# Nanobody design against a Trm112 family protein

The target was a Trm112 family protein from a Planctomycetales bacterium.

Target sequence: MDDQWLATLRCPVSGQNLRRMTGDEHRALNEQIVAGTVFTRVGTRVQQPIDDGLCTLDGNWLYPIVAAIPQLVAAEAIELTARQSASPPVPDNSMKEVRER

Starting nanobody, numbered sequentially along its chain: DVQLVESGGGSVQAGGSLRLSCAASGKTFTLNIMGWFRQAPGKEREGVAAGDRNGGSTYYADSVKGRFTVSLDNAENTVYLQMNSLKPEDTALYYCAAALFRLGLGSDPSYYNYWGQGTQVTVSS

The two are predicted to dock like this:
């Protein structure tokens, strides 16, 4: 995959530049997909492990690559943060601290 | 790959304080969550505290709220656990843990991809 074409791609949700996910990220994401804990932006559960993907530099969104073609579809973006509005958070959401470093 | 190295464990009397540190090395730019778990003899490993490097969100177990503070130094790829007002029931092996994805913030160890070897904390009454 040519790095020059990657530089022309933008996240359809946030407009950010994209990078190739690392091998560790690939393995970890697929383990979570198999566990049933990974969802798209619109709340659809991701049911199949992915072969490869591109993620935003802030680590919030990921897009699968299928047959060498990035699937840059805003509704199908894989959400790498906890969902707040489409699915209930973990029941103990009051455990968050307000203080930051 | 990512490696985590803990330090700062030891023995203190009840009411005392300790500060644990955990330095990450390797491909640390991929880490979004750093935090702490603990395991006492005969008990399951439990989440203690964790922080999101990018969003400022934190997690604390109910048993440590108000006594423990997690903080992150992103420039040094280091997470700290300040433990105040320690109790004998805080005695445990404390593990540093890190997660690749922000959706893992919390107490579920299955979201954490890297683990340190642990540092012992012993609180005598």
């Amino acid at each position: 995959m040519d790095d020059q074409w990657l530089a022309t791609l933008r996240c359809p949700v946030s407009g950010q530049n994209l990078r190739r996910m690392t091998g560790d990220e690939h393995r970890a994401l697929n383990e979570q997909i198999v566990a049933g804990t990974v969802f798209t932006r619109v709340g659809t559960r991701v049911q199949q492990p992915i072969d490869d993907g591109l993620c935003t530099l802030d680590g919030n969104w990921l897009y699968p690559i299928v047959a060498a073609i990035p699937q840059l579809v805003a509704a199908e973006a894989i959400e790498l943060t906890a969902r707040q509005s489409a699915s209930p958070p973990v029941p103990d959401n009051s455990m968050k601290e307000v203080r930051e470093r | 790959d990512v490696q985590l190295v803990e330090s700062g464990g030891g023995s203190v009397q009840a009411g005392g304080s300790l500060r644990l540190s955990c330095a990450a090395s390797g491909k640390t730019f991929t880490l979004n969550i750093m935090g702490w778990f603990r395991q006492a003899p005969g008990k399951e490993r439990e989440g203690v505290a964790a922080g999101d490097r990018n969003g400022g969100s934190t997690y604390y177990a109910d048993s440590v709220k108000g006594r423990f503070t997690v903080s992150l130094d992103n420039a040094e790829n280091t997470v700290y656990l300040q433990m105040n007002s320690l109790k004998p029931e805080d005695t445990a092996l404390y593990y540093c843990a890190a997660a690749l994805f922000r959706l893992g913030l919390g107490s579920d160890p299955s979201y954490y991809n890297y683990w340190g070897q642990g540092t012992q904390v012993t609180v005598s009454s």

All structures and outcomes described here were predicted by a model, and none was measured in an experiment.

## CDR3 and CDR1 at the target's loops

The first step made the change R102Q in CDR3, which was predicted to weaken binding. The nanobody's R102 had hydrogen-bonded to target N60, rested against T81 and paired its backbone with that of L80. With the shorter, uncharged glutamine, the complex could no longer be modelled reliably, perhaps because the link to N60 had helped to position it. The starting design remained the current lead.

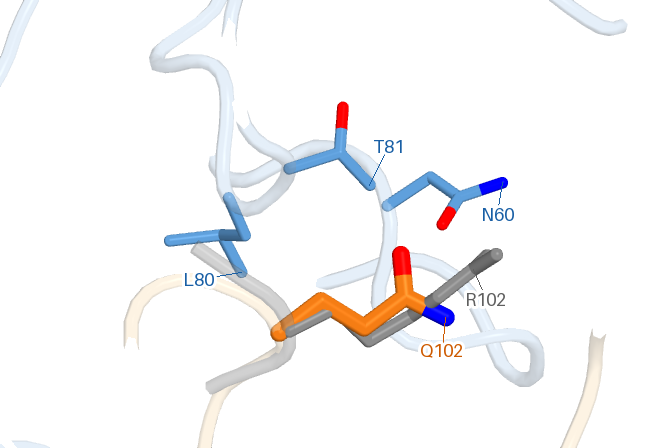
R102Q laid onto the earlier pose near target N60, L80 and T81, with the old side chain in gray, the new one in orange and target residues in blue. These views use one predicted model apiece and draw its polar contacts as dashes; the text follows the consensus of the predictions, so the two can differ.

The second step combined R102Q with N32R in CDR1, and computed binding went up sharply. The binder's N32 had only grazed target D58, whereas, in a shifted pose, R32 hydrogen-bonded to the D58 backbone and to N60. Q102 kept the backbone pairing with L80 and the contact with T81, and added a hydrogen bond to the A82 backbone. Since R102Q alone had lowered predicted binding, N32R made the difference in this background, probably because a long side chain rich in hydrogen-bond donors could take over at N60. N32R was not tested alone, and both changes were carried forward in the current lead.

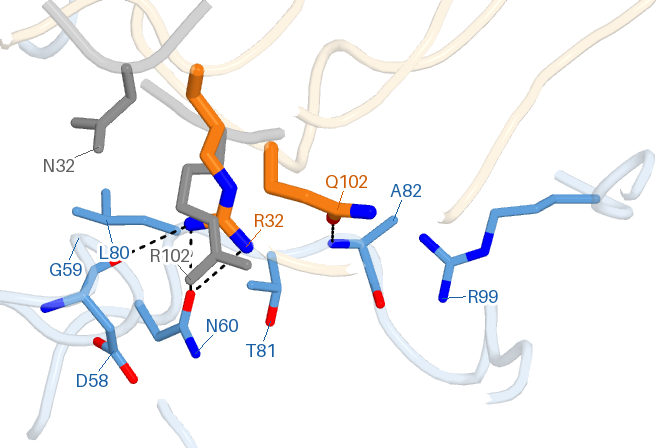
N32R and R102Q beside target D58, N60, L80, T81 and A82.

## CDR2 and the flanks of CDR3

Two CDR2 changes, G55S and T58L, together lowered computed binding and were discarded. Neither position held a lasting contact with the target before or after, so the contacts offered no explanation. Glycine permits backbone angles that other residues resist, and its loss may have strained the loop, but this step could not separate the two changes.

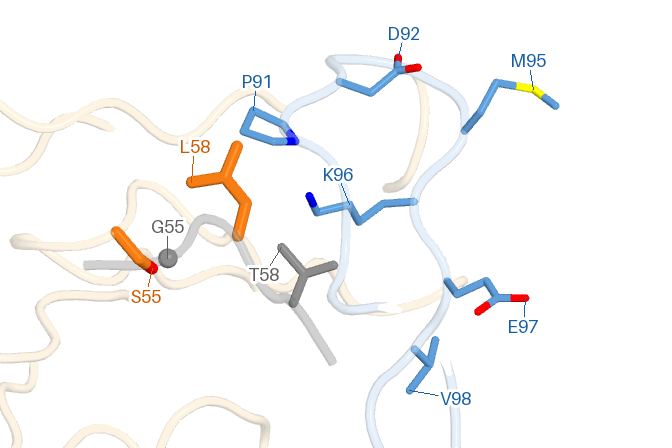
G55S and T58L, with target P91, D92 and M95 to V98.

L100R, in CDR3, was predicted to weaken binding severely. The binder's leucine had lain against D24 and E25 in a target helix, and the variant had no dependable placement on the target. Although arginine might seem a natural partner for acidic residues, the result suggested that this site suited a compact nonpolar group resting on their carbon atoms. Leucine was retained.

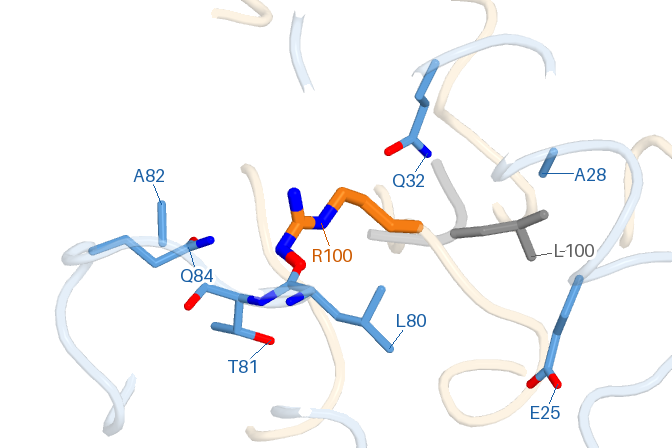
L100R, with target residues including E25, A28, Q32 and L80.

Computed binding also fell steeply with the CDR3 pair G104D and Y111L. The binder's G104 had made no persistent contact, while Y111 had leaned on target Q32, and no trustworthy pose emerged once they were replaced. Either a constrained, newly charged loop or the loss of the aromatic ring could have been responsible. Neither change was kept.

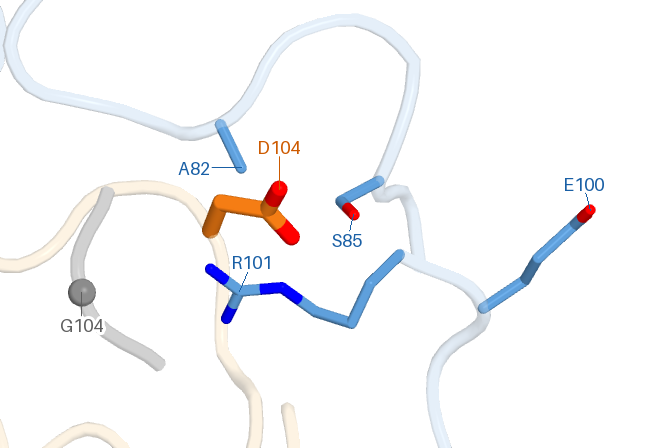
G104D laid onto the earlier pose, with target A82, S85, E100 and R101.

The next step paired T58R in CDR2 with Y114A at the end of CDR3, and predicted binding was much weaker than for the current lead. Binder position 58 stayed free of steady contacts as arginine. Alanine at 114, however, could not make the tyrosine's hydrogen bond to target D24, and the pose moved. That bond was the more evident suspect, although the pair alone could not establish it, and both changes were dropped.

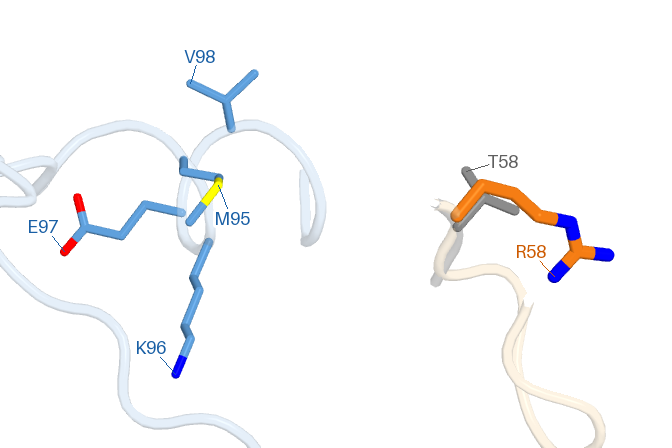
T58R, with target M95, K96, E97 and V98.

D52Y in CDR2 and G106L in CDR3 were together predicted to weaken binding. Neither site engaged the target consistently in either design, but the complex rearranged around them. The binder's R32 lost its hydrogen bond to target N60, and L103 lost its backbone pairing with L80 while coming to rest on Q32. Q102 traded its bond to the A82 backbone for one between the two main chains, and the binder's D1 backbone bonded to target D24. The bulkier residues may have reshaped their loops, and the new contacts apparently did not compensate. The current lead stood.

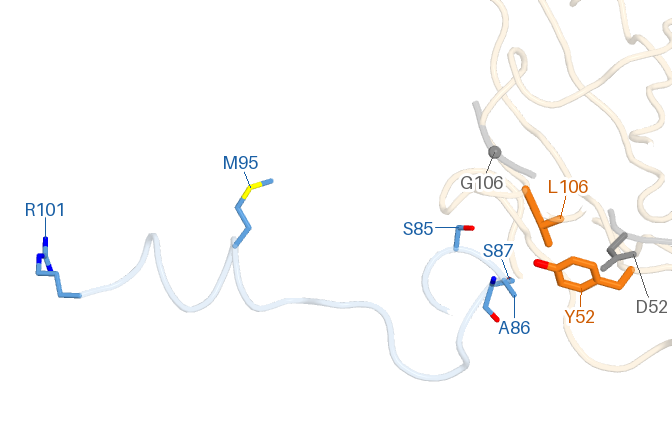
D52Y and G106L, with target S85, A86, S87, M95 and R101.

Tested alone, T58L left computed binding essentially unchanged and was not adopted. Where the binder's threonine had made no regular contact, leucine just brushed target R99 in a shifted pose. This pointed to G55S, alone or in combination, as the source of the decline in the third step.

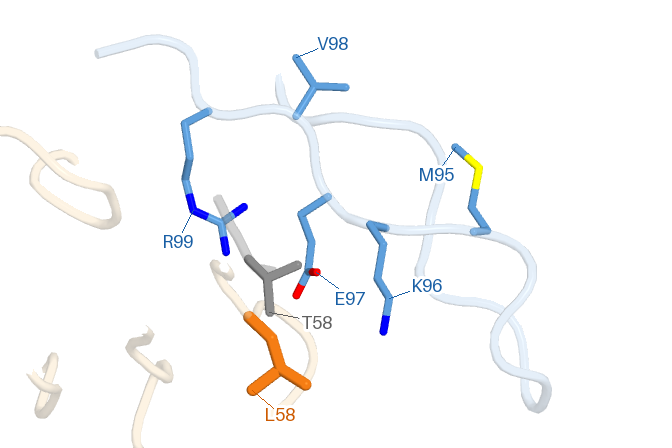
T58L, with target M95 to R99.

Y114A by itself sent computed binding far down. The hydrogen bond to target D24 disappeared, alanine supplied no replacement, and the nanobody shifted. This change was therefore sufficient to account for the earlier loss with T58R. The tyrosine, which was retained, probably anchored this edge of the interface by offering its hydroxyl to the aspartate, though its ring may also have supported CDR3.

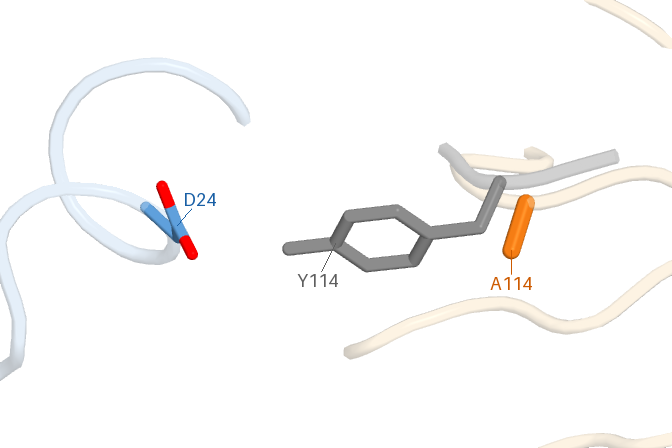
Y114A beside target D24.

With S57K in CDR2 and G106S in CDR3, predicted binding declined, and the pair was set aside. Both positions remained without stable target contacts. As the pose moved, the binder's K27 formed a salt bridge with target D24, while Y114 lost its hydrogen bond to the same residue. The exchange was consistent with a preference for tyrosine as the partner of D24, but it could not be traced to either change individually.

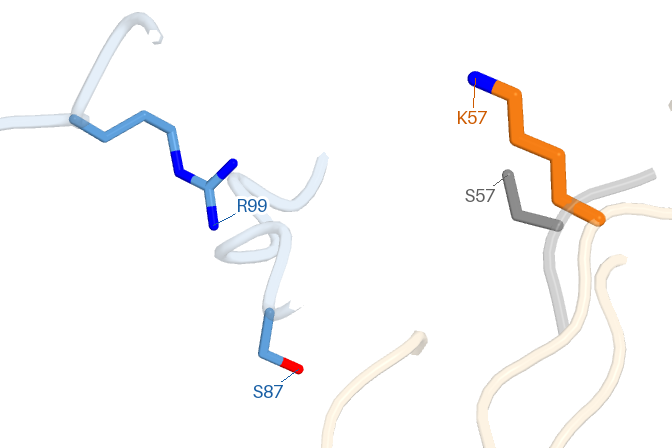
S57K, with target S87 and R99.

## The middle of CDR3

F101L and Y111R, made together, were predicted to weaken binding greatly. The binder's F101 had spanned E25, A28 and L29 in the target helix and L80 in a loop, but leucine reached only the helix. R111 preserved the tyrosine's contact with target Q32 and added hydrogen bonds to Q32 and to T37, including its backbone. In the altered pose, the binder's L103 also met Q32, while Q102 lost its backbone pairing with L80. A plausible reading was that extra polar contacts at the edge could not offset a looser hold on L80, although neither change was isolated. Both aromatic residues stayed.

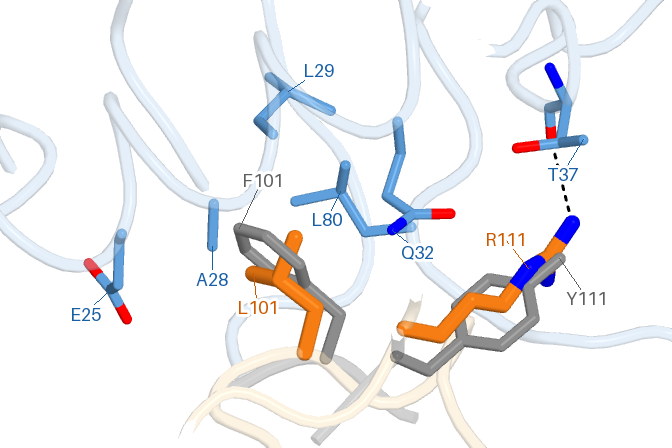
F101L and Y111R among target E25, A28, L29, Q32, T37 and L80.

A large drop in computed binding followed G104T. Neither glycine nor threonine held on to the target, so the effect appeared to be indirect. The neighbouring L103 lost its backbone pairing with target L80 and its contact with T81, and the binder's S110 lost its backbone hydrogen bond to target Q32. In return, L103 settled against Q32 and Q102 paired its backbone with A82. Together with the earlier variant containing G104D, this suggested that CDR3 needed the small size or backbone freedom of glycine here, and G104 was kept.

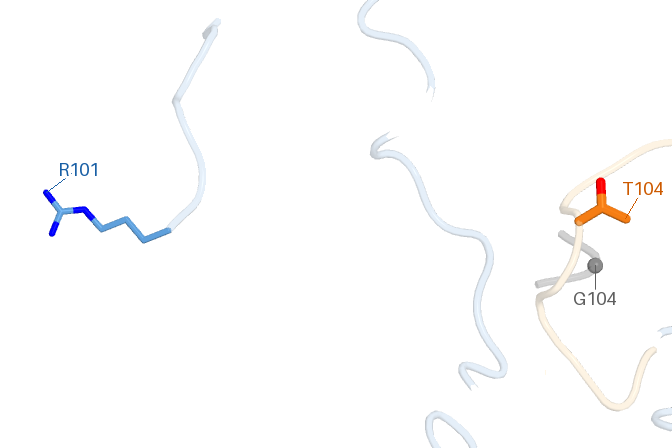
G104T, with target R101.

## CDR2 and CDR1 at the edge of the interface

The CDR2 changes N54S and G56F reduced predicted binding and were not carried forward. In the current lead, the binder's N54 hydrogen-bonded to the backbone of target D58, which R32 also engaged. Serine, possibly too short, did not maintain that bond as the pose shifted, and phenylalanine at 56 found no more of a partner than glycine had. The lost bond and the lost glycine were both possible causes.

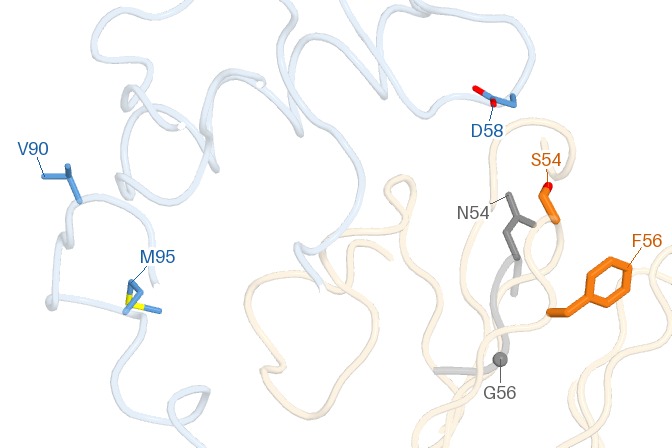
N54S and G56F, with target D58, V90 and M95.

S57D made no appreciable difference to computed binding, and the current lead stayed in place. The pose moved, but neither serine nor aspartate made a sustained contact with the target. A negative charge thus seemed to be tolerated at this CDR2 position without contributing anything.

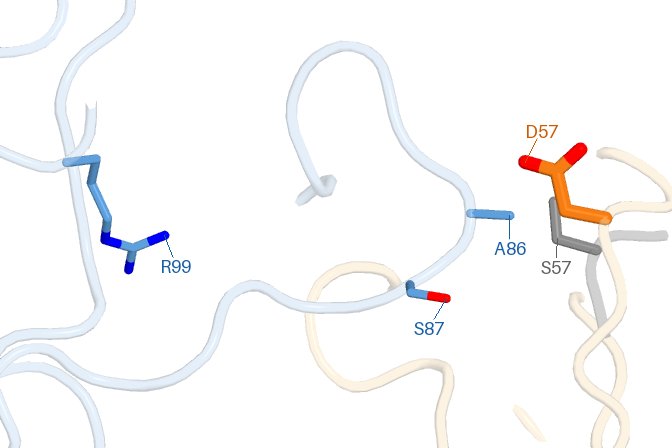
S57D, with target A86, S87 and R99.

G55F was predicted to weaken binding markedly and was discarded. The binder's glycine had had no steady partner, and the ring only skimmed target N60 and T81 in a displaced pose. It may have crowded the residues that R32 and Q102 engaged. Because the variant with the much smaller G55S had also declined, a need for glycine in the CDR2 turn would fit both results more simply.

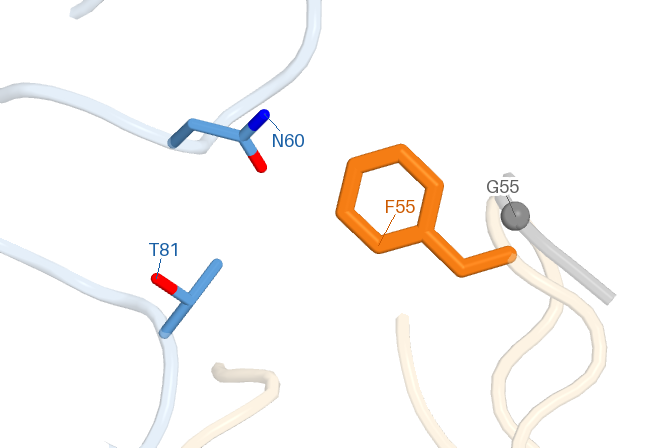
G55F beside target N60 and T81.

Computed binding held about level with S57Y, which was not taken up. Tyrosine, like serine, formed no lasting contact, yet the interface shifted. The binder's R32 gave up the D58 backbone and bonded to target T81, its F29 lay against target R19, and Q102 paired its backbone with A82. Meanwhile, L103 lost its backbone bond to L80 and its contact with T81. These exchanges apparently balanced, showing that a lost hydrogen bond did not always lower predicted binding.

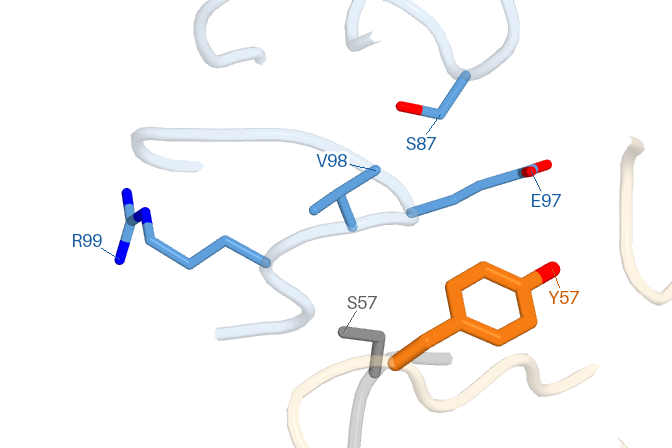
S57Y, with target S87, E97, V98 and R99.

When F29Q in CDR1 was combined with S57W, predicted binding went down. The binder's F29 had lightly touched target T22, whereas neither Q29 nor W57 made a consistent contact. In the new pose, R32, Q102 and L103 lost their hydrogen bonds to the backbones of target D58, A82 and L80, respectively, and L103 gained a contact with Q32. The tolerance of position 57 for tyrosine made F29Q the likelier cause, but tryptophan was never tested alone. Neither change was retained.

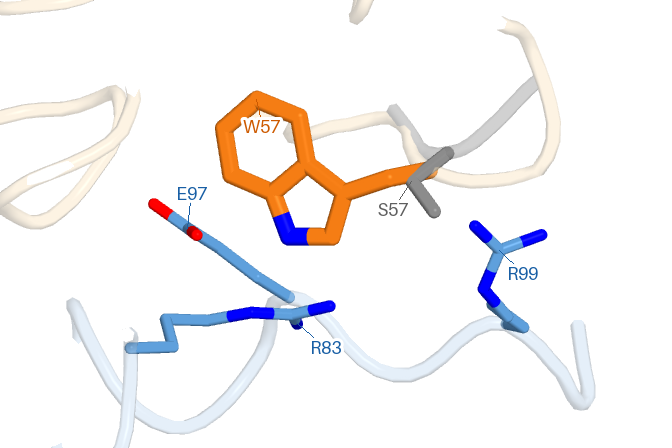
S57W, with the old binder laid onto the new pose and target R83, E97 and R99 drawn.

## CDR3 between the target's helix and loop

L103F was predicted to strengthen binding. The binder's leucine had rested on target L80 and T81 and paired its backbone with L80. With a shift in pose, phenylalanine preserved all of this and also reached A82 in the loop and L29 and Q32 in the helix. The larger, flat side chain probably filled the space between these elements more completely, burying more nonpolar surface. L103F joined N32R and R102Q in the current lead.

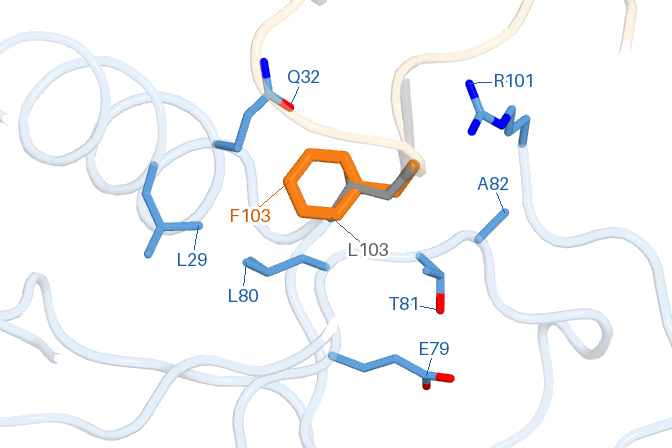
L103F among target L29, Q32, L80, T81 and A82.

F101P brought computed binding down drastically. The binder's phenylalanine had bridged target E25, A28, L29 and L80, and the proline variant could not be placed with confidence. Proline lacks the reach of the aromatic ring and restricts the backbone, here just before the residues that paired with L80. As with the variant containing F101L, a smaller residue seemed a poor fit, and the change was rejected.

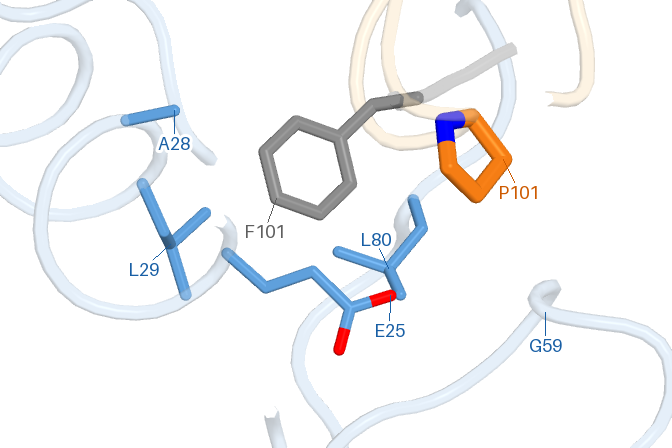
F101P laid onto the earlier pose, with target E25, A28, L29, G59 and L80.

## The interface as a whole

The best design overall carried N32R, R102Q and L103F. It was predicted to bind far more strongly than the starting nanobody, and its interface was modelled with confidence.

Final sequence: DVQLVESGGGSVQAGGSLRLSCAASGKTFTLRIMGWFRQAPGKEREGVAAGDRNGGSTYYADSVKGRFTVSLDNAENTVYLQMNSLKPEDTALYYCAAALFQFGLGSDPSYYNYWGQGTQVTVSS

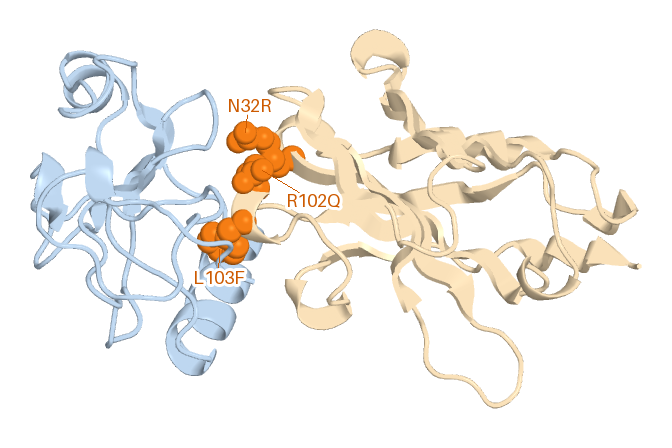
The final complex, with the target in pale blue, the binder in pale orange and the side chains that differ from the start as orange spheres.

The predictions favored a nonpolar CDR3 core surrounded by hydrogen bonds. Phenylalanines at binder positions 101 and 103 bridged the target's helix and the loop around L80, while L100 lay against target D24 and E25. Q102 and F103 both paired their backbones with L80, and glutamine at 102 was favored only in the company of R32. That arginine engaged the target's D58 backbone and N60, with the binder's N54 also bonding to D58. At the other edge, the predictions favored tyrosine at 114 as a hydrogen-bond donor to target D24. The binder's Y111 on target Q32 and T30 on E25 completed the interface, though their individual contributions were not isolated.

The predictions disfavored arginine at binder position 100 despite the acidic residues nearby, smaller residues at 101, and removal of the tyrosine side chain at 114. They also favored keeping the glycines at 55 and 104, which mattered without any steady contact of their own. Variants lacking G56 or G106 had weaker predicted binding too, but always carried another change. Positions 57 and 58 tolerated the single changes tried and offered no computed gain.